# Mutating an antibody Fv against frhD

Our target was coenzyme F420 hydrogenase subunit delta (frhD) from Methanocaldococcus jannaschii.

Target sequence: MNETMKAEIESQDDELFDLTPSYLKKEIMVLACGNILFADDGFSVHVIEKLNKILTDKEKQKIALVDAGAGAPQQVLTLIDENSKTKKIIVVDVIDWGIKPGEIKIIEKDELPNPKYHRLDSHDWPLAPLLREVAEKYNIEVKVVGCQAKYISEPDVYIGLSEEVEKAVDKAVEIILRELRGD

Starting Fv, with VH and VL each numbered sequentially: VH: QVQLVQSGAEVKKPGASVKVSCKASGYTFTYYYMHWVRQAPGQGLEWMGDINPRSGGTNYDEKFQGRVTMTRDTSISTAYMELSRLRSDDTAVYYCARGYYRLWMGYMDVWGQGTTVTVSS VL: DIQMTQSPSFLSASVGDRVTITCRASQGISSYLAWYQQKPEKAPKRLIYAASSLQSGVPSRFSGSGSGTEFTLTISSLQPEDFATYYCQQWNDYPYTFGQGTKLEIK

Predicted structure:
Amino acid sequence: MNETMKAEIESQDDELFDLTPSYLKKEIMVLACGNILFADDGFSVHVIEKLNKILTDKEKQKIALVDAGAGAPQQVLTLIDENSKTKKIIVVDVIDWGIKPGEIKIIEKDELPNPKYHRLDSHDWPLAPLLREVAEKYNIEVKVVGCQAKYISEPDVYIGLSEEVEKAVDKAVEIILRELRGD
Amino acid sequence: QVQLVQSGAEVKKPGASVKVSCKASGYTFTYYYMHWVRQAPGQGLEWMGDINPRSGGTNYDEKFQGRVTMTRDTSISTAYMELSRLRSDDTAVYYCARGYYRLWMGYMDVWGQGTTVTVSS
Amino acid sequence: DIQMTQSPSFLSASVGDRVTITCRASQGISSYLAWYQQKPEKAPKRLIYAASSLQSGVPSRFSGSGSGTEFTLTISSLQPEDFATYYCQQWNDYPYTFGQGTKLEIK
């Protein structure tokens, strides 16, 4: 076995053991929650699609835009460990806060629920307590950009945002860009 | 109109089990946690646990761990709570109540009518 | 577990009175507190969530305030239909816990 073949085999073994998702190798994560197929539940997807068009390639080297859908945002957070590069997480989602549809609520890390007691057999926590716990454990900055939904169509497919929530997309993008670019 | 309709009253002997159902309508069942809260006669409200109806994942109060099982059937938008090894102090009204799923799941905006469970010899 | 202590446990008041019910948490819960109204033989009804946000359809005479460990529910002008037991509930940390209740009787 020559030196070149041995080096390639060792490189392949290192790649096989490095299963770290690429979004954990970037310092900033914008985590979109929800499903574009279900009316206002697609709010966050529209936000990250606009961010993808606006961010420069240089900015995208430090910023991961993650579409977690309705079902995977907890899985994204549970993969964070001490080796991850993540320093800031911006969560984008619709909320049910009882405010006017399309109104945006900004929530900081210290405003998230702080659960001190977990049931040992629970595998599917609400996202906010999990976000708080992961962020405190790894000293990660957190901001939640939540938009009050008007209508979520699941199980019926309806692609498109309500007028109020559609108007909120640009406002959310502006807020997030300010956060990403340091005000 | 959002509605939670629970199964009827039950009378049980100590050591038996009870399974209470909660049928949801008027909203997307999988977008809201289902909580179970009980109220003994003349007493306050006691949270028992919750279930995420999308995943089936549960969180139980330690007081009920090992005796309570919360399940759901998404095809009929129905949640279930089963309490085993019943004691006389399990006599209570049992409520289901929904809370928003993704970000904030701790407050309960719509409640079922309640199911009276009586445990007596 | 986070203990929630309501004060007073019992209150008698007249129509038109201003009523204040206090809820104290055994540790900081930020604004993760809800208020419920329960009438006899009925399920609880949410009045206030996130300490101060009024549920849609709840009369404007109800208001909530506070953060951290100390919270109030206020009824600015008591009405006959406000006869009920009121509960606060924290949703900051598992297990979720309720205050012991405040029974409000109308004279």

Every structure and outcome here was predicted by computation, and none was checked by experiment.

## VH Thr28→His

We began in CDR-H1, where VH Thr28 only grazed the target's Ile152 and Glu154. Histidine there was predicted to be harmless but no help, so the starting design remained the running best.

The ring lay against target Phe38, Glu154 and Pro155, and the residue's backbone hydrogen-bonded to Glu154. Meanwhile, CDR-H3 lost contacts with target Asp93 and Leu127, which may have offset the additions.

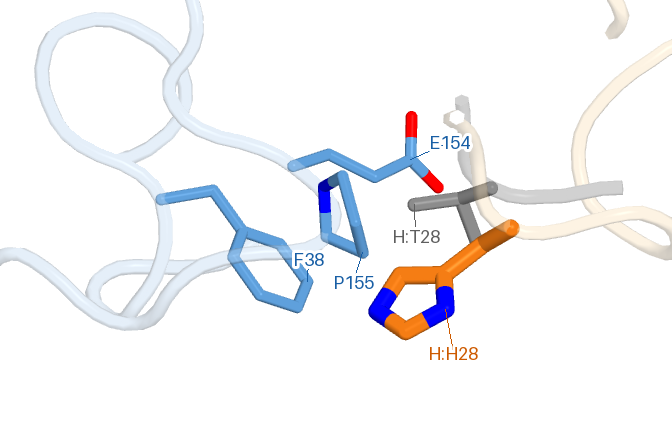
VH Thr28→His beside target Phe38, Glu154 and Pro155, with the old side chain in gray overlaid on the new pose, the new one in orange and target residues in blue. Dashes in these pictures mark polar contacts in a single prediction; the text goes by what most predictions agree on, which may be fewer bonds.

## VH Gly57→Ser and Met105→Ser

VH Gly57, in CDR-H2, skimmed target Asp124, while VH Met105, in CDR-H3, rested on target Pro126. With serine at both positions, the variant ranked better and became the running best.

VH Ser57 now leaned on Asp124, VH Ser105 hardly reached Pro126, and VH Trp104 picked up target Pro113. Perhaps removing the methionine let the neighboring tryptophan settle, but neither mutation was tested alone.

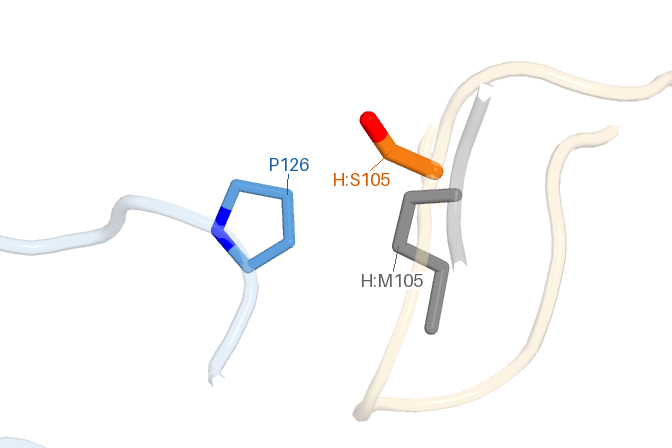
VH Met105→Ser next to target Pro126.

## VH Ser55→Tyr and Arg102→Phe

VH Ser55, in CDR-H2, hydrogen-bonded to target Asp124. VH Arg102, in CDR-H3, formed salt bridges with the target's Asp41 and Asp93, touched its Cys33 and shared a backbone hydrogen bond with its Leu127. Making both positions aromatic brought a large predicted loss, and the pair was discarded.

The Fv could no longer be placed reliably, so we had no new contacts to interpret. Phenylalanine cannot balance the charge of aspartates, which made the missing arginine a reasonable suspect.

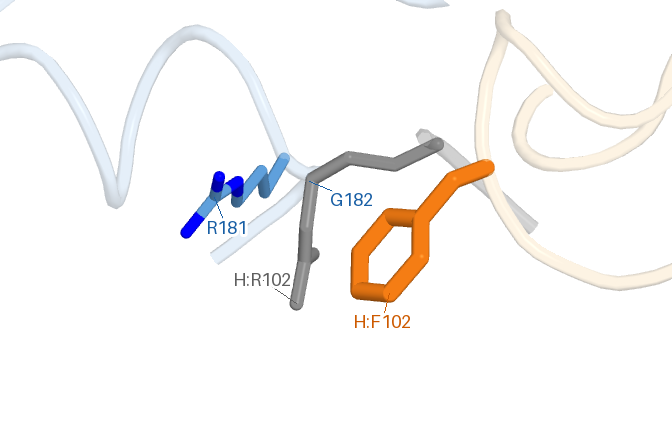
VH Arg102→Phe, with the old binder overlaid on the new pose and target Arg181 and Gly182 drawn.

## VH Ser55→Tyr and VL Asn92→Thr

Here VH Ser55, the partner of target Asp124, changed alongside VL Asn92, a CDR-L3 residue lightly touching target Pro113 and Asn114. The ranking hardly moved, and neither mutation was kept.

VH Tyr55 lay against Asp124 and hydrogen-bonded to the backbone of target Gly71, while VL Thr92 bonded to that of Asn114. Since tyrosine was tolerated here, the previous loss pointed more firmly to VH Arg102→Phe.

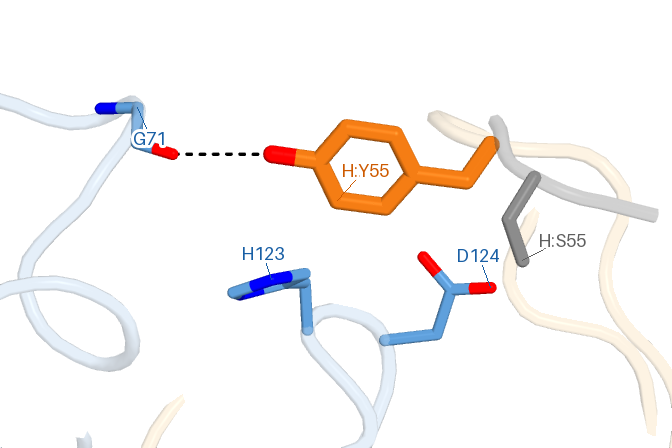
VH Ser55→Tyr among target Gly71, His123 and Asp124.

## VH Arg54→Tyr and Ser57→Gly

Both sites were in CDR-H2, where VH Arg54 scarcely met target Gly71 and VH Ser57 sat against target Asp124. The modelled interface improved greatly, giving us a new running best.

VH Tyr54 rested on target Ala72, and the restored glycine largely let go of Asp124. Elsewhere, VH Tyr31 reached target Ala70, VH Tyr33 bonded to the backbone of target Trp125, and VL Trp91 met target Trp97. An aromatic ring suits a small nonpolar patch, though the gain may also have come from this broader settling.

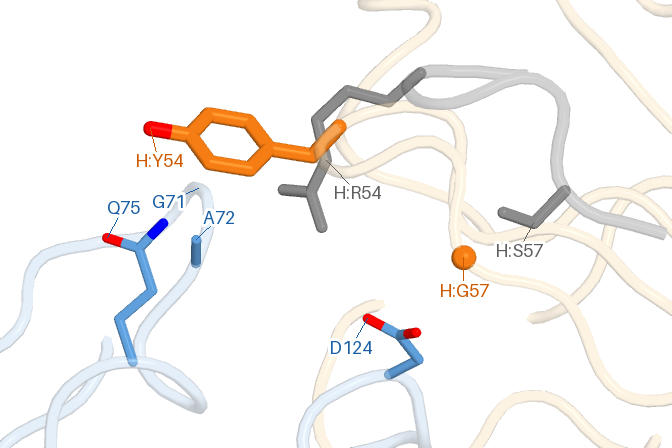
VH Arg54→Tyr and Ser57→Gly with target Gly71, Ala72, Gln75 and Asp124.

## VH Tyr32→Lys and Trp104→Asn; VL Gln27→Asp, Tyr32→Trp and Ser53→Lys

VH Tyr32, in CDR-H1, hydrogen-bonded to target Glu154, and VH Trp104 covered a hydrophobic target patch of Ile95, Trp97, Ile107, Pro113 and Ala128. In CDR-L1, VL Gln27 had no lasting contact, while VL Tyr32 touched target Trp97, Glu111 and Pro113. VL Ser53, in CDR-L2, bonded to the backbone of Trp97. Together the mutations were predicted to be harmless, without a gain, and the running best stood.

VH Asn104 traded the hydrophobic patch for a hydrogen bond to the backbone of target Asp96. VL Trp32 spread onto target Leu112, VL Lys53 lay along Trp97, and VH Lys32 and VL Asp27 found no steady partner. Gains may have masked losses.

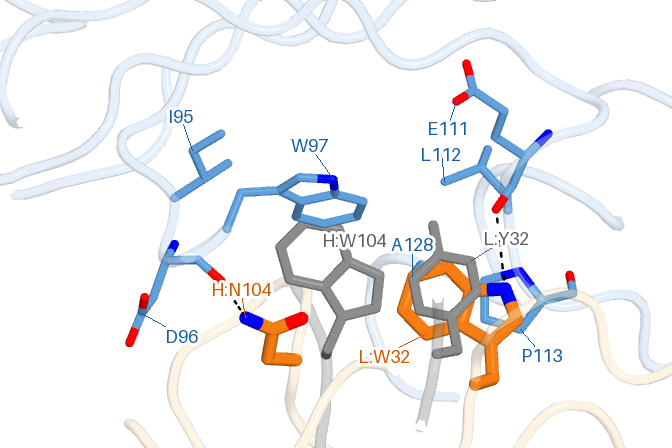
VL Tyr32→Trp and VH Trp104→Asn with target residues including Asp96, Trp97, Leu112 and Pro113.

## VH Ser55→Tyr, Arg102→Tyr and Ser105→Leu; VL Asp93→Val and Pro95→Leu

VH Ser55 bonded to target Asp124, VH Arg102 bridged target Asp41 and Asp93, and VH Ser105 touched target Pro126. In CDR-L3, VL Asp93 lay along target Asn114 to Lys116, while VL Pro95 had no regular partner. This variant ranked far worse and was dropped.

No dependable pose emerged. Losing the arginine's charge was again a plausible cause, although the other mutations could have contributed.

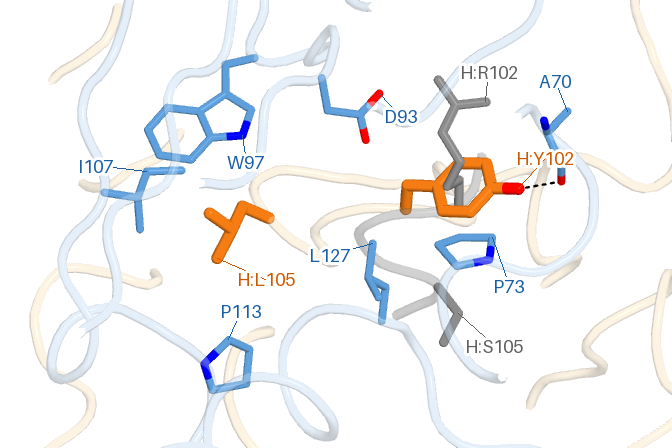
VH Arg102→Tyr and Ser105→Leu with target residues including Pro73, Asp93, Trp97 and Leu127.

## VH Tyr33→Trp, Tyr54→Arg, Met108→Phe and Val110→Tyr; VL Asp93→Ser

VH Tyr33, in CDR-H1, bonded to the target backbone at Asp124 and Trp125 and touched Pro126. VH Tyr54 sat on target Ala72, and VL Asp93 on target Asn114 to Lys116. VH Met108 and Val110, in CDR-H3, made no consistent contact. The result was a predicted gain, and all five mutations entered the running best.

VH Trp33 stretched across target Asp124, Trp125 and Pro126, VH Arg54 met target Gly71, and VL Ser93 bonded to the backbone of Asn114. VH Phe108 and Tyr110 still did not engage the target. The broad indole may have suited that target loop, but we could not assign it the credit. In this company, tyrosine at VH position 54 was dispensable.

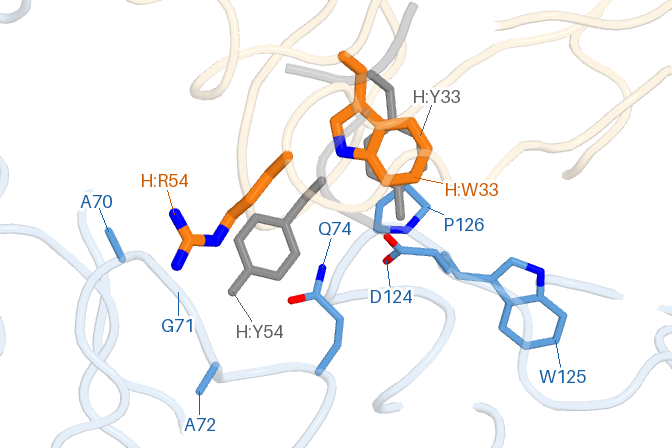
VH Tyr33→Trp and Tyr54→Arg near target Gly71, Ala72, Asp124, Trp125 and Pro126.

## VH Asp61→Ala and VL Ser93→Thr

VH Asp61 was a framework residue without a steady target contact, and VL Ser93 bonded to the backbone of target Asn114. The modelled interface neither improved nor deteriorated, so the running best was unchanged.

Threonine, which retains a hydroxyl, kept that bond and added some packing against Asn114, while the alanine remained uninvolved. That seemed consistent with a conservative swap.

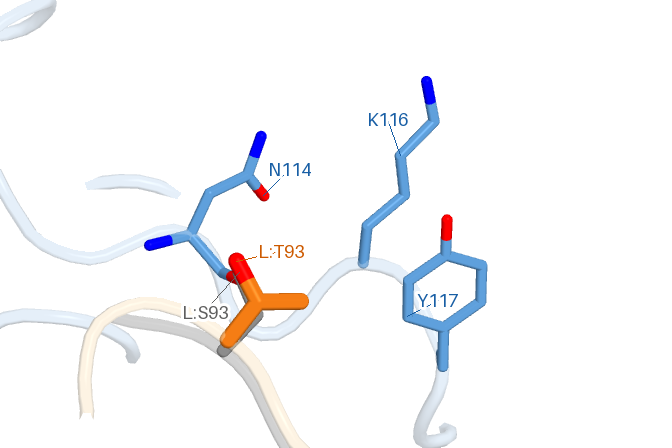
VL Ser93→Thr beside target Asn114, Lys116 and Tyr117.

## VH Tyr27→Arg and VL Ala50→Tyr

VH Tyr27, in CDR-H1, brushed target Glu154 and Pro155, and VL Ala50, in CDR-L2, sat against target Trp97. Replacing them was predicted to be very harmful, and neither change went forward.

VH Arg27 formed a salt bridge with target Asp156 and a hydrogen bond with target Tyr151, and VL Tyr50 touched Trp97 and target Ile107. Those contacts sounded attractive, but the pose had shifted, rearranging how VH Thr28 met Glu154. Either the added bulk beside Trp97 or the arginine's new pairing might have displaced the Fv.

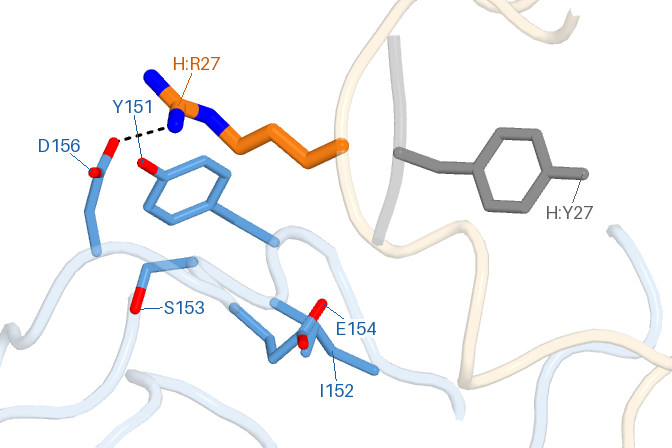
VH Tyr27→Arg near target Tyr151, Ser153, Glu154 and Asp156, with the old binder overlaid on the new pose.

## VH Thr28→Arg and Tyr101→Leu

By now VH Thr28 hydrogen-bonded to target Glu154, while VH Tyr101, in CDR-H3, bonded to the target's Asp41 and touched its Ile152. The variant ranked level with the running best and was set aside.

VH Arg28 lay over target Phe38, Glu154 and Pro155 and bonded to the proline's backbone, whereas VH Leu101 fell out of steady contact. One change may have paid for the other, or both may have mattered little.

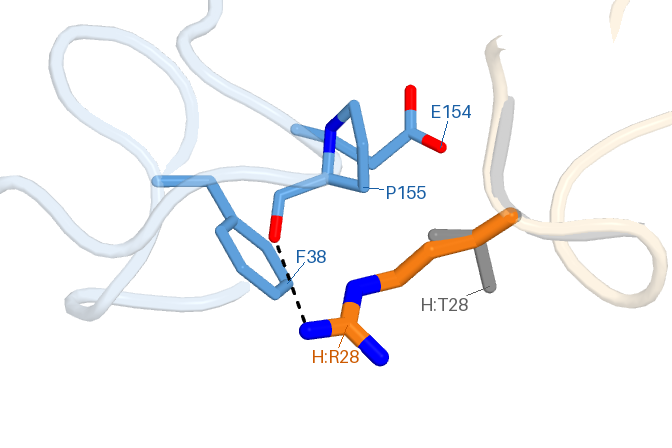
VH Thr28→Arg against target Phe38, Glu154 and Pro155.

## VH Thr28→Ile and VL Ser93→Thr

VH Thr28 held target Glu154 through both side chain and backbone, and VL Ser93 bonded to the backbone of target Asn114. A slight predicted gain followed, enough to make this the running best.

VH Ile28 kept the backbone bond and covered target Phe38, Glu154 and Pro155. VL Thr93 kept its bond too and touched target Lys116. Isoleucine's nonpolar surface may have suited the phenylalanine and proline, but histidine and arginine had reached the same residues without a gain, so contact alone did not explain the difference.

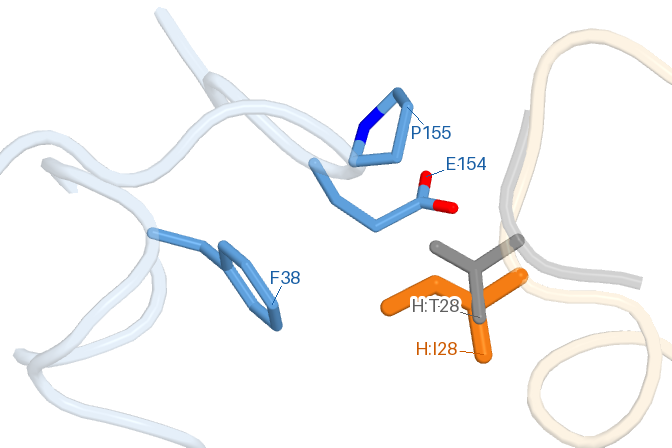
VH Thr28→Ile alongside target Phe38, Glu154 and Pro155.

## VH Arg102→Val

VH Arg102 still paired with the target's Asp41 and Asp93, lay against its Cys33 and Pro73, and bonded to the backbone of its Leu127. With valine there, the modelled interface deteriorated sharply, and the arginine stayed.

The prediction offered no trustworthy pose. This mutation came alone, so the loss belonged to this position. Like phenylalanine and tyrosine, valine has no positive charge, suggesting that the salt bridges anchored the Fv.

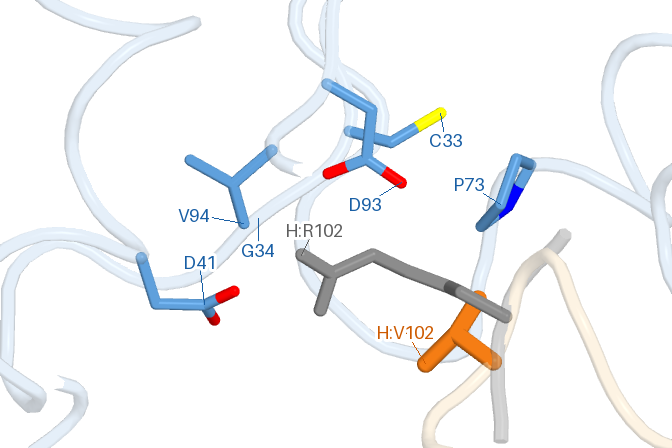
VH Arg102→Val with target residues including Cys33, Asp41, Pro73 and Asp93.

## VH Gly57→Tyr and Tyr107→His

VH Gly57 made only glancing contact with target Asp124, and VH Tyr107, in CDR-H3, bonded to the backbone of target Asp96. The pair ranked worse and was not kept.

VH Tyr57 hydrogen-bonded to target Arg119 and Ser122, but VH Asn52 lost its bond to Asp124. The shorter VH His107 no longer held Asp96, and VH Tyr100 lost its packing there too. Those losses probably outweighed the additions.

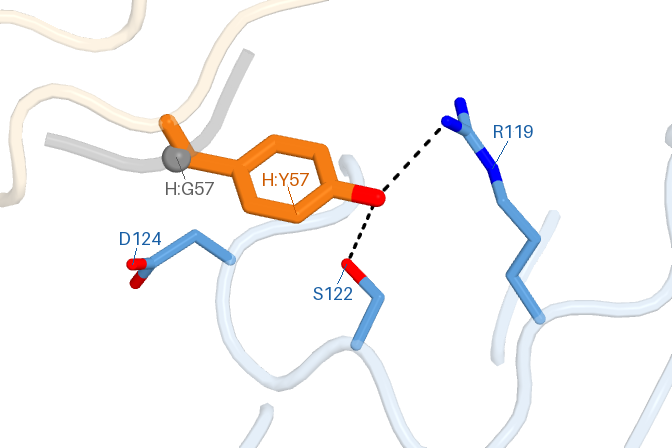
VH Gly57→Tyr among target Arg119, Ser122 and Asp124.

## The mutations carried forward

The best design overall came from the VH Thr28→Ile and VL Ser93→Thr variant, and it ranked far better than the start, with a confidently predicted interface. Its net mutations were VH Thr28→Ile, Tyr33→Trp, Met105→Ser, Met108→Phe and Val110→Tyr, plus VL Asp93→Thr.

Its sequence: VH: QVQLVQSGAEVKKPGASVKVSCKASGYIFTYYWMHWVRQAPGQGLEWMGDINPRSGGTNYDEKFQGRVTMTRDTSISTAYMELSRLRSDDTAVYYCARGYYRLWSGYFDYWGQGTTVTVSS VL: DIQMTQSPSFLSASVGDRVTITCRASQGISSYLAWYQQKPEKAPKRLIYAASSLQSGVPSRFSGSGSGTEFTLTISSLQPEDFATYYCQQWNTYPYTFGQGTKLEIK

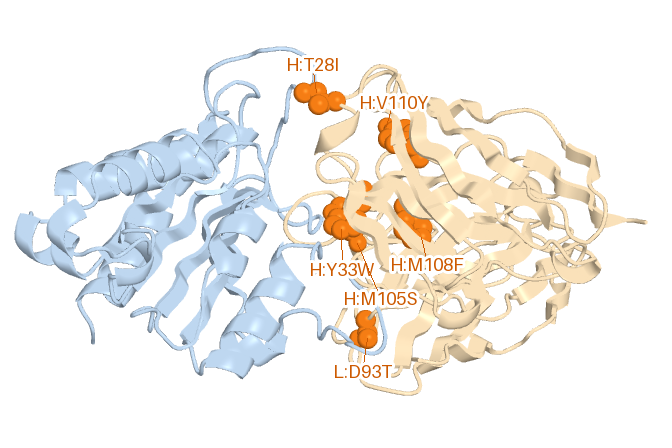
The whole final complex, with the target in pale blue, the binder in pale orange and side chains that differ from the start as orange spheres.

So what did this target want? Above all, the predictions favored arginine at VH position 102, facing target Asp41 and Asp93. Beside it, VH Leu103 and Trp104 covered nonpolar target surface, and VL Tyr32, Tyr49 and Trp91 surrounded target Trp97. Polar groups on VH Asn52 and Ser55 held target Asp124, and VH Tyr107 held the backbone of target Asp96.

More tentatively, because these changes came in groups, the predictions favored a broad aromatic at VH 33, a nonpolar side chain at VH 28, and small hydroxyl-bearing residues at VH 105 and VL 93. They argued most clearly against an uncharged replacement for VH Arg102. They also disfavored VH Arg27 paired with a bulky VL Tyr50, and VH Tyr57 paired with VH His107, where new contacts came at the expense of established ones.